Researcher: The target is a GNAT family acetyltransferase from Candidatus Rhodobacter lobularis: MRVTGAVGRPTGLCVVKGAELEQLYVDARARRQGVARELCKDAEARIREAGHALAFLACAIGNSRARAFYEAQGWALAGNKEVLLETAEVPFPLTVWRFEKPL

The starting binder is a nanobody: QVQLVESGGGLVQAGDSLRLSCAASGRTSSIGTIAWFRQAPGKEREFVAAIFWIDGSTYYADSVRGRFTISKDNAKNTVNLRMNSLKSEDTAIYYCAAYDEYFGIYFPLPEFYQYWGQGTQVTVSS

Co-folded model of the target and the binder:
Amino acid sequence: MRVTGAVGRPTGLCVVKGAELEQLYVDARARRQGVARELCKDAEARIREAGHALAFLACAIGNSRARAFYEAQGWALAGNKEVLLETAEVPFPLTVWRFEKPL
Amino acid sequence: QVQLVESGGGLVQAGDSLRLSCAASGRTSSIGTIAWFRQAPGKEREFVAAIFWIDGSTYYADSVRGRFTISKDNAKNTVNLRMNSLKSEDTAIYYCAAYDEYFGIYFPLPEFYQYWGQGTQVTVSS
């Protein structure tokens, strides 16, 4: 996990699990393409250093801002995928865009 | 930076329709997602519906699919929840919430929302 900003109120967050960039968040108060780009590059490096040749991520269908960002970082839309979001009570099924990037 | 104000709640009969509105003000250009959550007495806050600001994509909890419609009015910076075929189990405080969904898929989880309205009561009697 990579975090920018203050403890408890981070300006950026990046979580990698295996070959997945699982979370990328940048606070609106500190939102700049530079922070998101740095976090994304760090995640790609960590995935490559862990020995994975292909990175992937989930993007909400309709989040065209995130899609444009990922495409600018060299990720490509590979299709739709159904995931189950864990909640406190019942899993929430969601169809998402899957993006992939050869490392 | 973003203020949200809900309106349109009230007391209705089962089978009736009701329309909630969420007015957004402040730095609204940063909003990525607006959602409705609800909380009945003694229960946890649950996801109802969400709309992505940029392209208008919508998502619904299974319990409301086909009965509720979320929509946005760009001219008024409002998001509306039309609730048809109301049931007693729809009785709850309804909250409008927003976050800057720049890079996430967590819109059904209330802990990821940065801005919340104060809520509007909907009561559905038999």

Where do they meet?

Modeller: The binder's CDR3 puts F103 against target L24, A36, A66, F69 and Y70, and I105 against target A58, C59, A60, L85 and V96. CDR2 covers the target's A60–N63 loop, and target arginines R31 and R65 also meet the binder. Numbering runs sequentially along each chain, without an antibody scheme. All structures and binding changes here are computed predictions, not measurements.

Researcher: Should Y102→K + G104→K be considered a gain-of-binding mutant?

Modeller: No, it is predicted to lose binding. Binder Y102 lies against target R31 and R65, while G104 grazes the surface. The mutant has no reliable pose, but lysines near those arginines could be repelled. The starting design remains the template, the best design so far, on which each mutant is built.

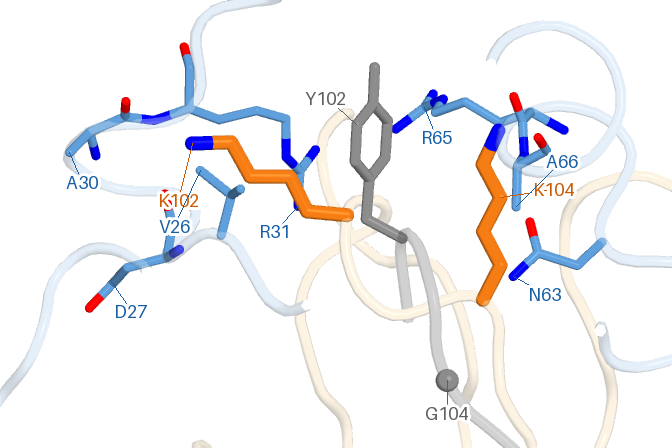
Y102→K + G104→K overlaid on the earlier pose near target R31, N63 and R65, with old side chains gray, new ones orange and target residues blue. The close-ups each come from a single predicted structure, whose polar contacts are dashed; only those that persist from model to model count as bonds in the text.

Researcher: After Y102→L + I105→F + Y106→F, how well does the nanobody bind?

Modeller: Less well, by prediction, and its placement is uncertain. Phenylalanine may be too bulky for the space binder I105 fills, though any of the substitutions could contribute.

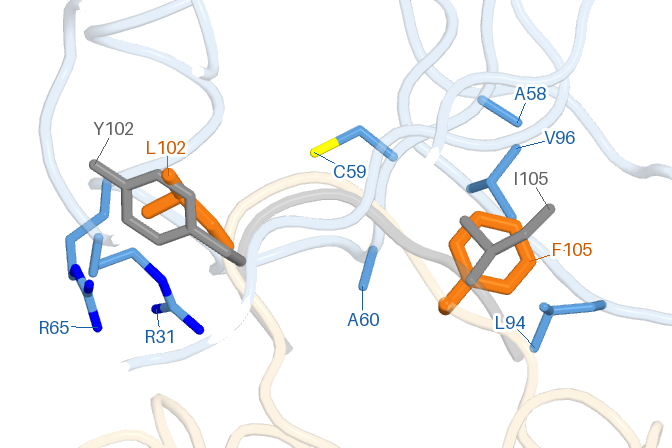
I105→F and Y102→L with target R31, A58, A60, R65 and V96.

Researcher: Is binding impaired by Y102→F + I105→D?

Modeller: Yes, predicted binding is impaired. No dependable pose emerges, but burying a charge in the nonpolar surroundings of binder I105 would plausibly be costly.

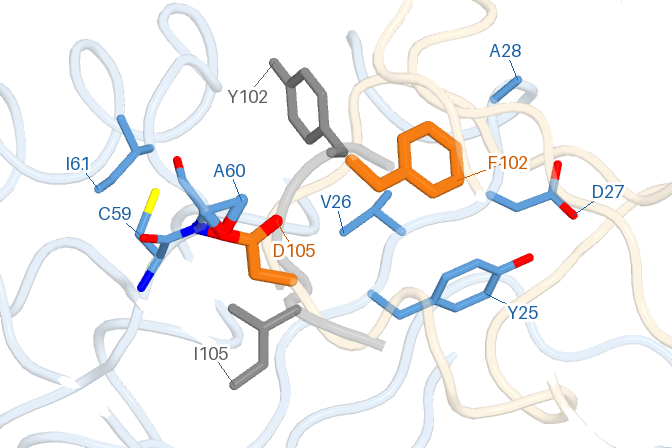
Y102→F + I105→D with target Y25, V26, C59 and A60.

Researcher: Does Y59→D leave affinity intact?

Modeller: No, computed affinity drops. Binder Y59 hydrogen-bonds to the backbone of target I61 and rests on target L94. Aspartate is probably too short to do both, although its own position is unresolved.

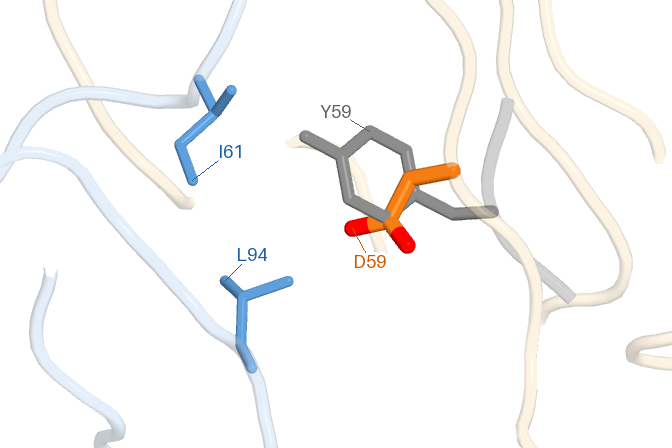
Y59→D with target I61 and L94.

Researcher: Does I54→L + P108→I count as a gain in binding?

Modeller: Yes, a predicted gain, and this becomes the template. Binder L54 settles against target S64 and R65, which I54 only brushes. Binder I108 keeps proline's contacts with target L85 and F92, and binder F107 now reaches target A60. Closer packing may explain it, but neither substitution can be credited alone.

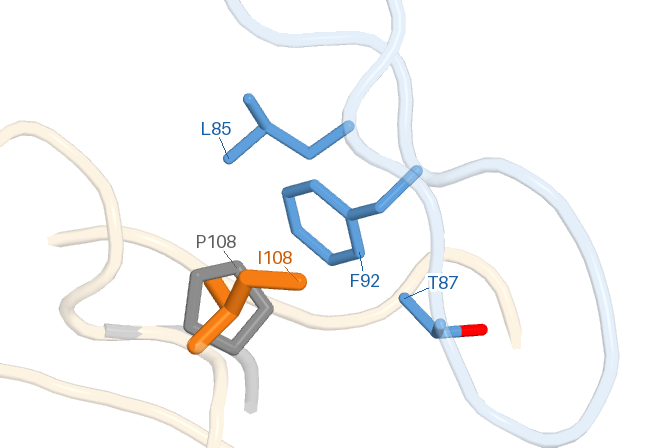
P108→I with target L85, T87 and F92.

Researcher: How well does it bind after S29→D + G32→K + G104→A?

Modeller: Far less well, the predictions say, with no trustworthy pose. The backbone of binder S29 bonds to target R65, so a lysine nearby in CDR1 might be repelled. Binder position 104 may also lack room for a methyl group.

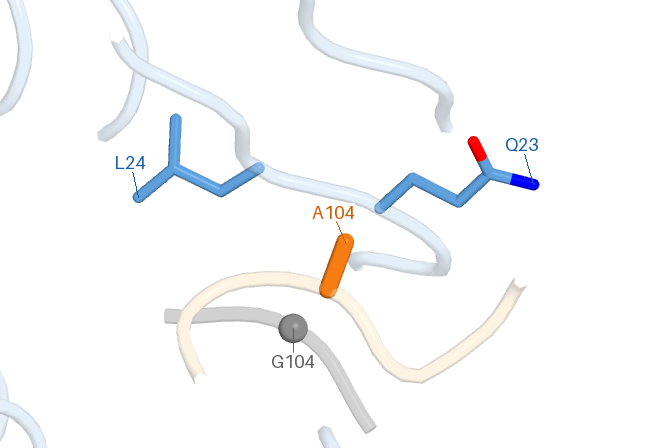
G104→A with target Q23 and L24.

Researcher: Does F52→D impair binding?

Modeller: Yes, severely in the model. Binder F52 covers target A60, G62 and N63. The mutant cannot be placed reliably, but a small charged group is probably a poor replacement for a broad ring against that loop.

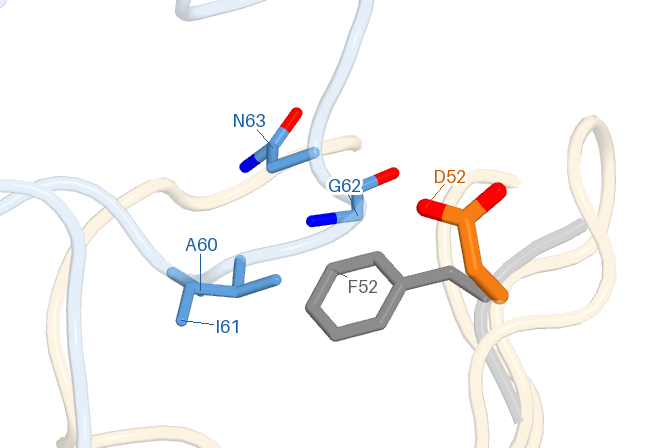
F52→D overlaid on the earlier pose beside target A60–N63.

Researcher: Does F52→S + E101→L + Y102→F + F103→L leave affinity intact?

Modeller: No, computed affinity falls sharply, with no settled pose. Binder F103 nestles among target L24, V26, A36, A66 and F69, and losing its ring along with that of binder F52 probably removes much of the packing.

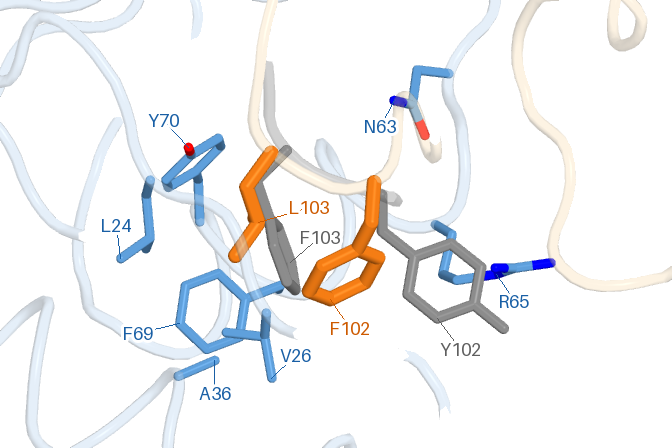
F103→L and Y102→F with target L24, V26, N63, F69 and Y70.

Researcher: Should S57→V be considered a gain-of-binding mutant?

Modeller: Yes, it is predicted to gain binding, and the template takes V57 alongside L54 and I108. Binder S57 skims target I61 and G62, whereas valine packs against G62, and binder D55 gains a hydrogen bond to target S64. The branched side chain may seat CDR2 more snugly.

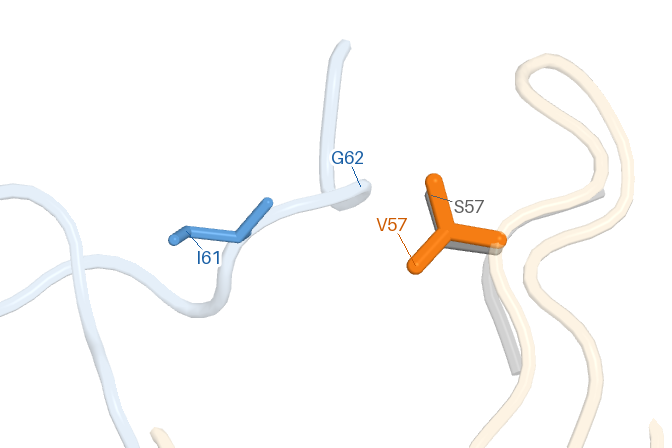
S57→V with target I61 and G62.

Researcher: After D55→Q + D100→K + F107→W + Q114→A, how well does it bind?

Modeller: Much less well, by prediction, and the pose is unclear. Binder D55's bond to target S64 and F107's fit on target A60 and L94 are at risk, and K100 puts positive charge near target R65.

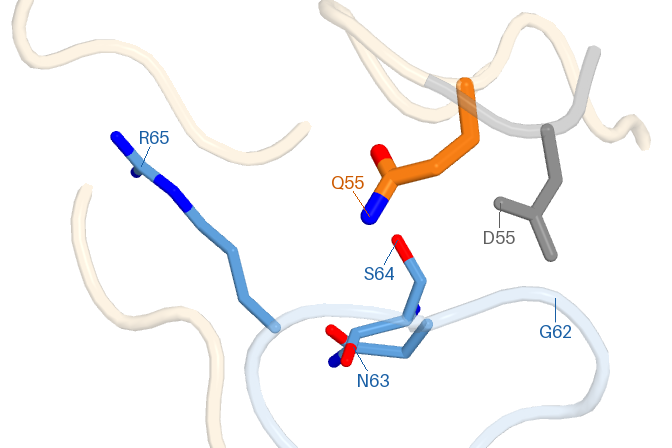
D55→Q with target G62–R65.

Researcher: Is binding impaired by F52→M + Y102→F?

Modeller: Yes, greatly, in the prediction. Binder M52 only brushes the loop that F52 covers. Binder F102 keeps its backbone bond to target N63 but moves from target Y25 to R31. Binder D100 gains a backbone bond to R31, while F103 loses one to target L24. Either substitution could be responsible.

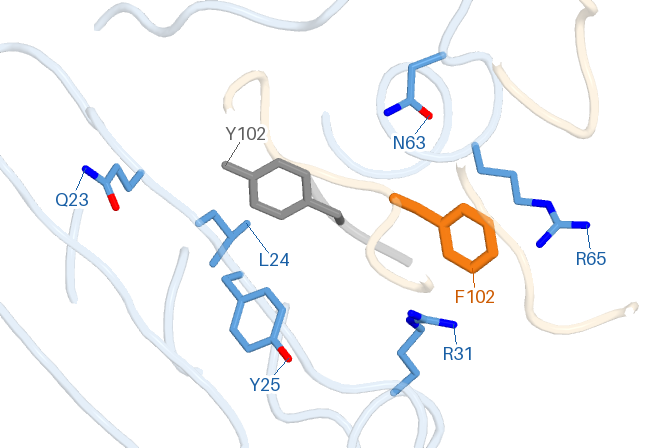
Y102→F with target L24, Y25, R31 and N63.

Researcher: Does S30→G + G32→D + Y99→V + Q114→D leave affinity intact?

Modeller: Predicted affinity actually rises, making this the template. Binder D32 forms a salt bridge with target R65, and D114 with target R31, where their predecessors hardly touch the target. Binder G30 gives up a backbone bond to R65, V99 only grazes R31, and F103 loses backbone bonds, but D100 and E101 gain bonds to target R31 and R32. Charge pairing plausibly outweighs the losses.

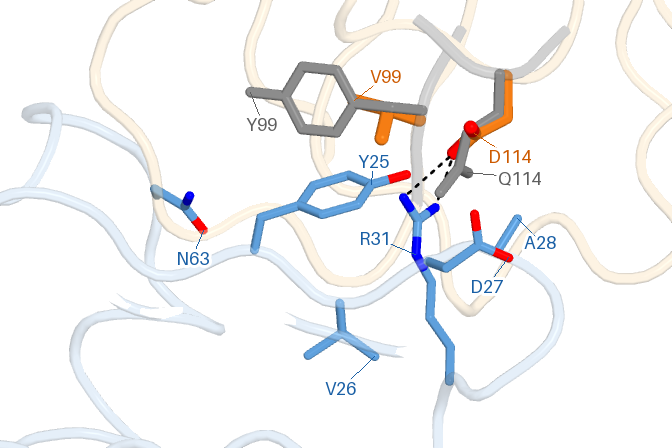
Q114→D and Y99→V with target Y25, A28 and R31.

Researcher: Is S29→D + F52→M + D100→E a gain-of-binding mutant?

Modeller: No, it is predicted to be neutral, so the template stays. Binder D29 keeps the backbone bond to target R65, E100 shifts the salt bridge from target R31 to R32, and M52 rests on target G62 and N63. Methionine's tolerance here hints that Y102→F drives the earlier loss, though the backgrounds differ.

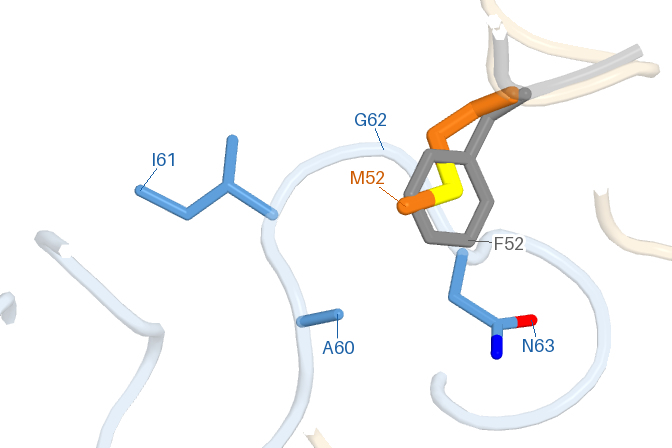
F52→M with target A60–N63.

Researcher: How well does it bind with D100→E alone?

Modeller: About as well as before, by prediction. The backbone bond to target R31 survives and the salt bridge does not, suggesting that bridge is dispensable here.

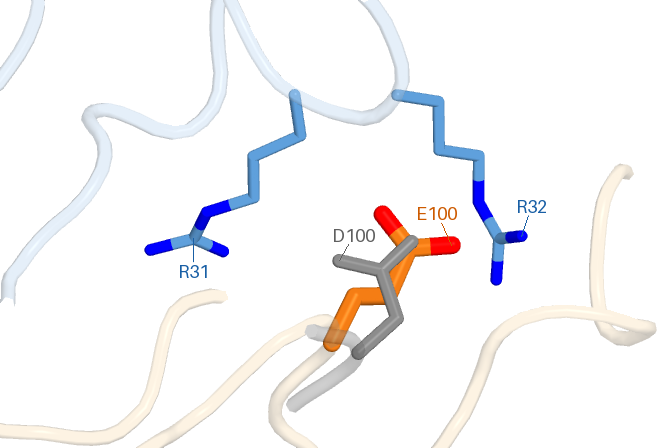
D100→E with target R31 and R32.

Researcher: Is binding impaired by S29→D + D100→E?

Modeller: No, modelled binding is preserved, and the template is unchanged. Both positions keep their backbone bonds, to target R65 and R31 respectively, but neither acid forms a salt bridge.

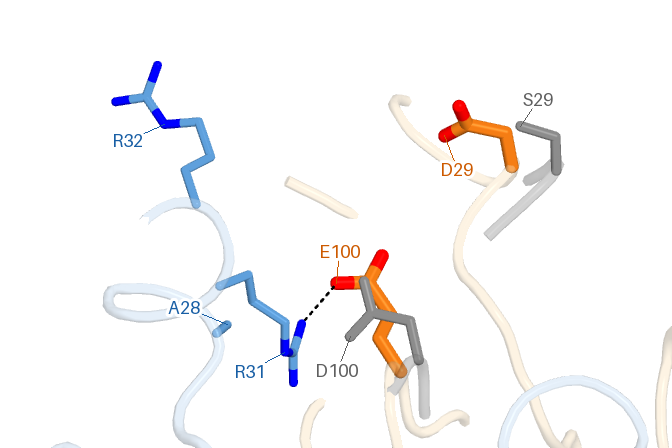
D100→E and S29→D with target A28, R31 and R32.

Researcher: Does Y59→R + E101→I + G104→A + I108→L leave affinity intact?

Modeller: No, predicted affinity drops steeply, leaving no credible pose. Possible causes include losing binder Y59's ring, losing E101's bond to the backbone of target R32, and crowding at binder position 104.

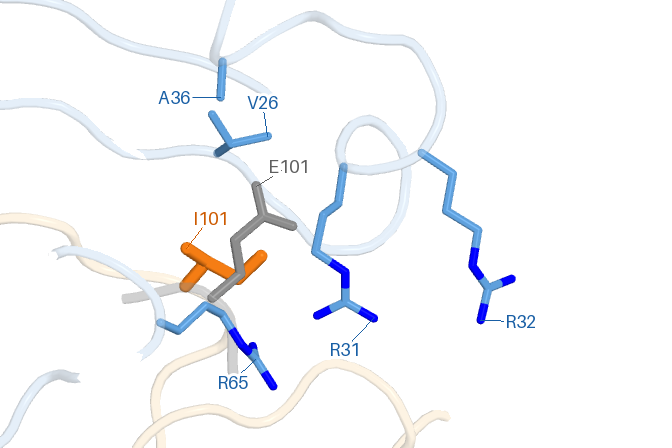
E101→I with target V26, R31 and R32.

Researcher: Does L54→Y + Y59→A + I108→L gain binding?

Modeller: No, a large loss is predicted. Binder positions 54 and 108 keep similar contacts, but A59 holds neither target I61 nor L94. That makes it the likeliest cause, though it isn't isolated.

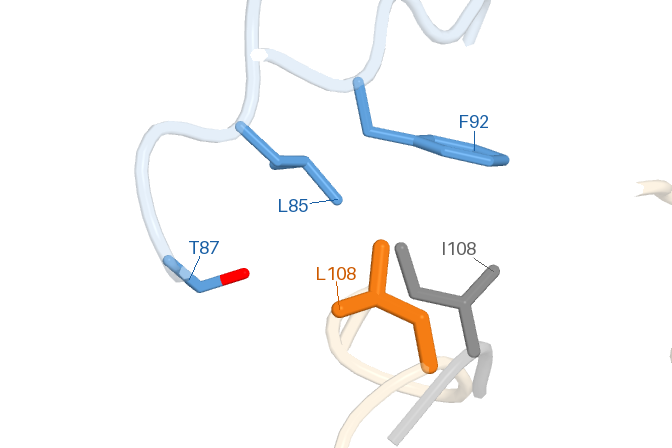
I108→L with target L85, T87 and F92.

Researcher: After Y59→F + D100→W + I108→T, how does it bind?

Modeller: Less well in the model, and the pose shifts. Lacking the hydroxyl, binder F59 loses the bond to target I61, and W100 trades its bonds with target R31 for contact with A28. Binder Y102 also releases target N63. New bonds, including binder T108's to the backbone of target E86, apparently don't compensate.

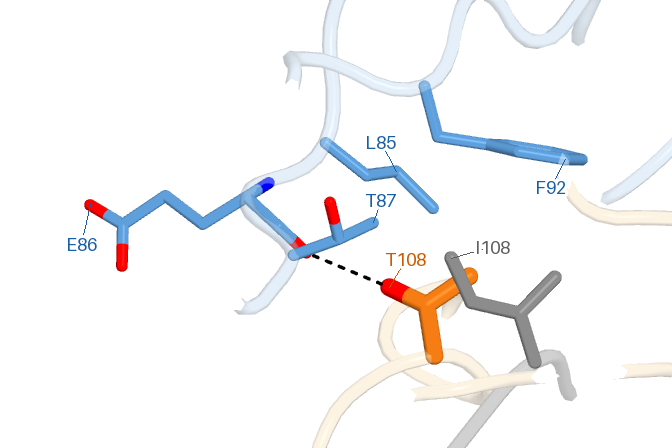
I108→T with target L85, E86, T87 and F92.

Researcher: Is binding impaired by S29→D + D100→E + F112→E?

Modeller: Not at all; predicted binding is enhanced, and all three are kept. Binder D29 now forms a salt bridge with target R32, and E100 with target R31. Since that pair alone is neutral, F112→E makes the difference in this background. Yet binder F112 only grazes target Q23 and E112 has no steady contact, so the effect seems indirect.

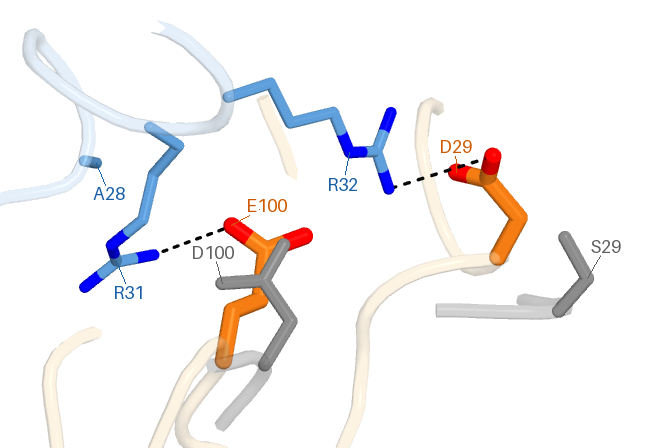
D100→E and S29→D with target A28, R31 and R32.

Researcher: Which design is best overall?

Modeller: That one, predicted to bind far better than the start, with a confidently modelled interface: QVQLVESGGGLVQAGDSLRLSCAASGRTDGIDTIAWFRQAPGKEREFVAAIFWLDGVTYYADSVRGRFTISKDNAKNTVNLRMNSLKSEDTAIYYCAAVEEYFGIYFILPEEYDYWGQGTQVTVSS

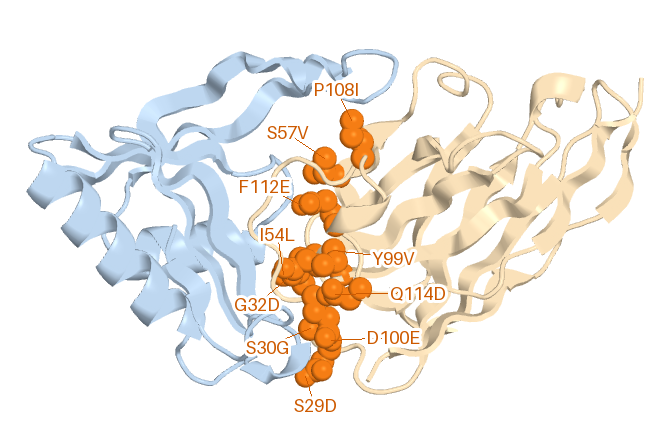
The final complex, with the target pale blue, the binder pale orange and side chains that differ from the start as orange spheres.

Researcher: What does this target want from a binder?

Modeller: The predictions favor a nonpolar CDR3 core of F103, I105, F107 and I108. In CDR2 they favor a large nonpolar side chain at 52, leucine at 54, valine at 57, and tyrosine at 59 for both packing and hydrogen bonding. Around these, acids at binder 29, 32, 100 and 114 pair with target R31, R32 and R65, and binder E112 seems to help indirectly. The predictions disfavor aspartate at binder 52 or 59. Every mutant that adds a positive residue or replaces binder Y102, G104 or I105 is also predicted to fare worse, though always alongside other substitutions.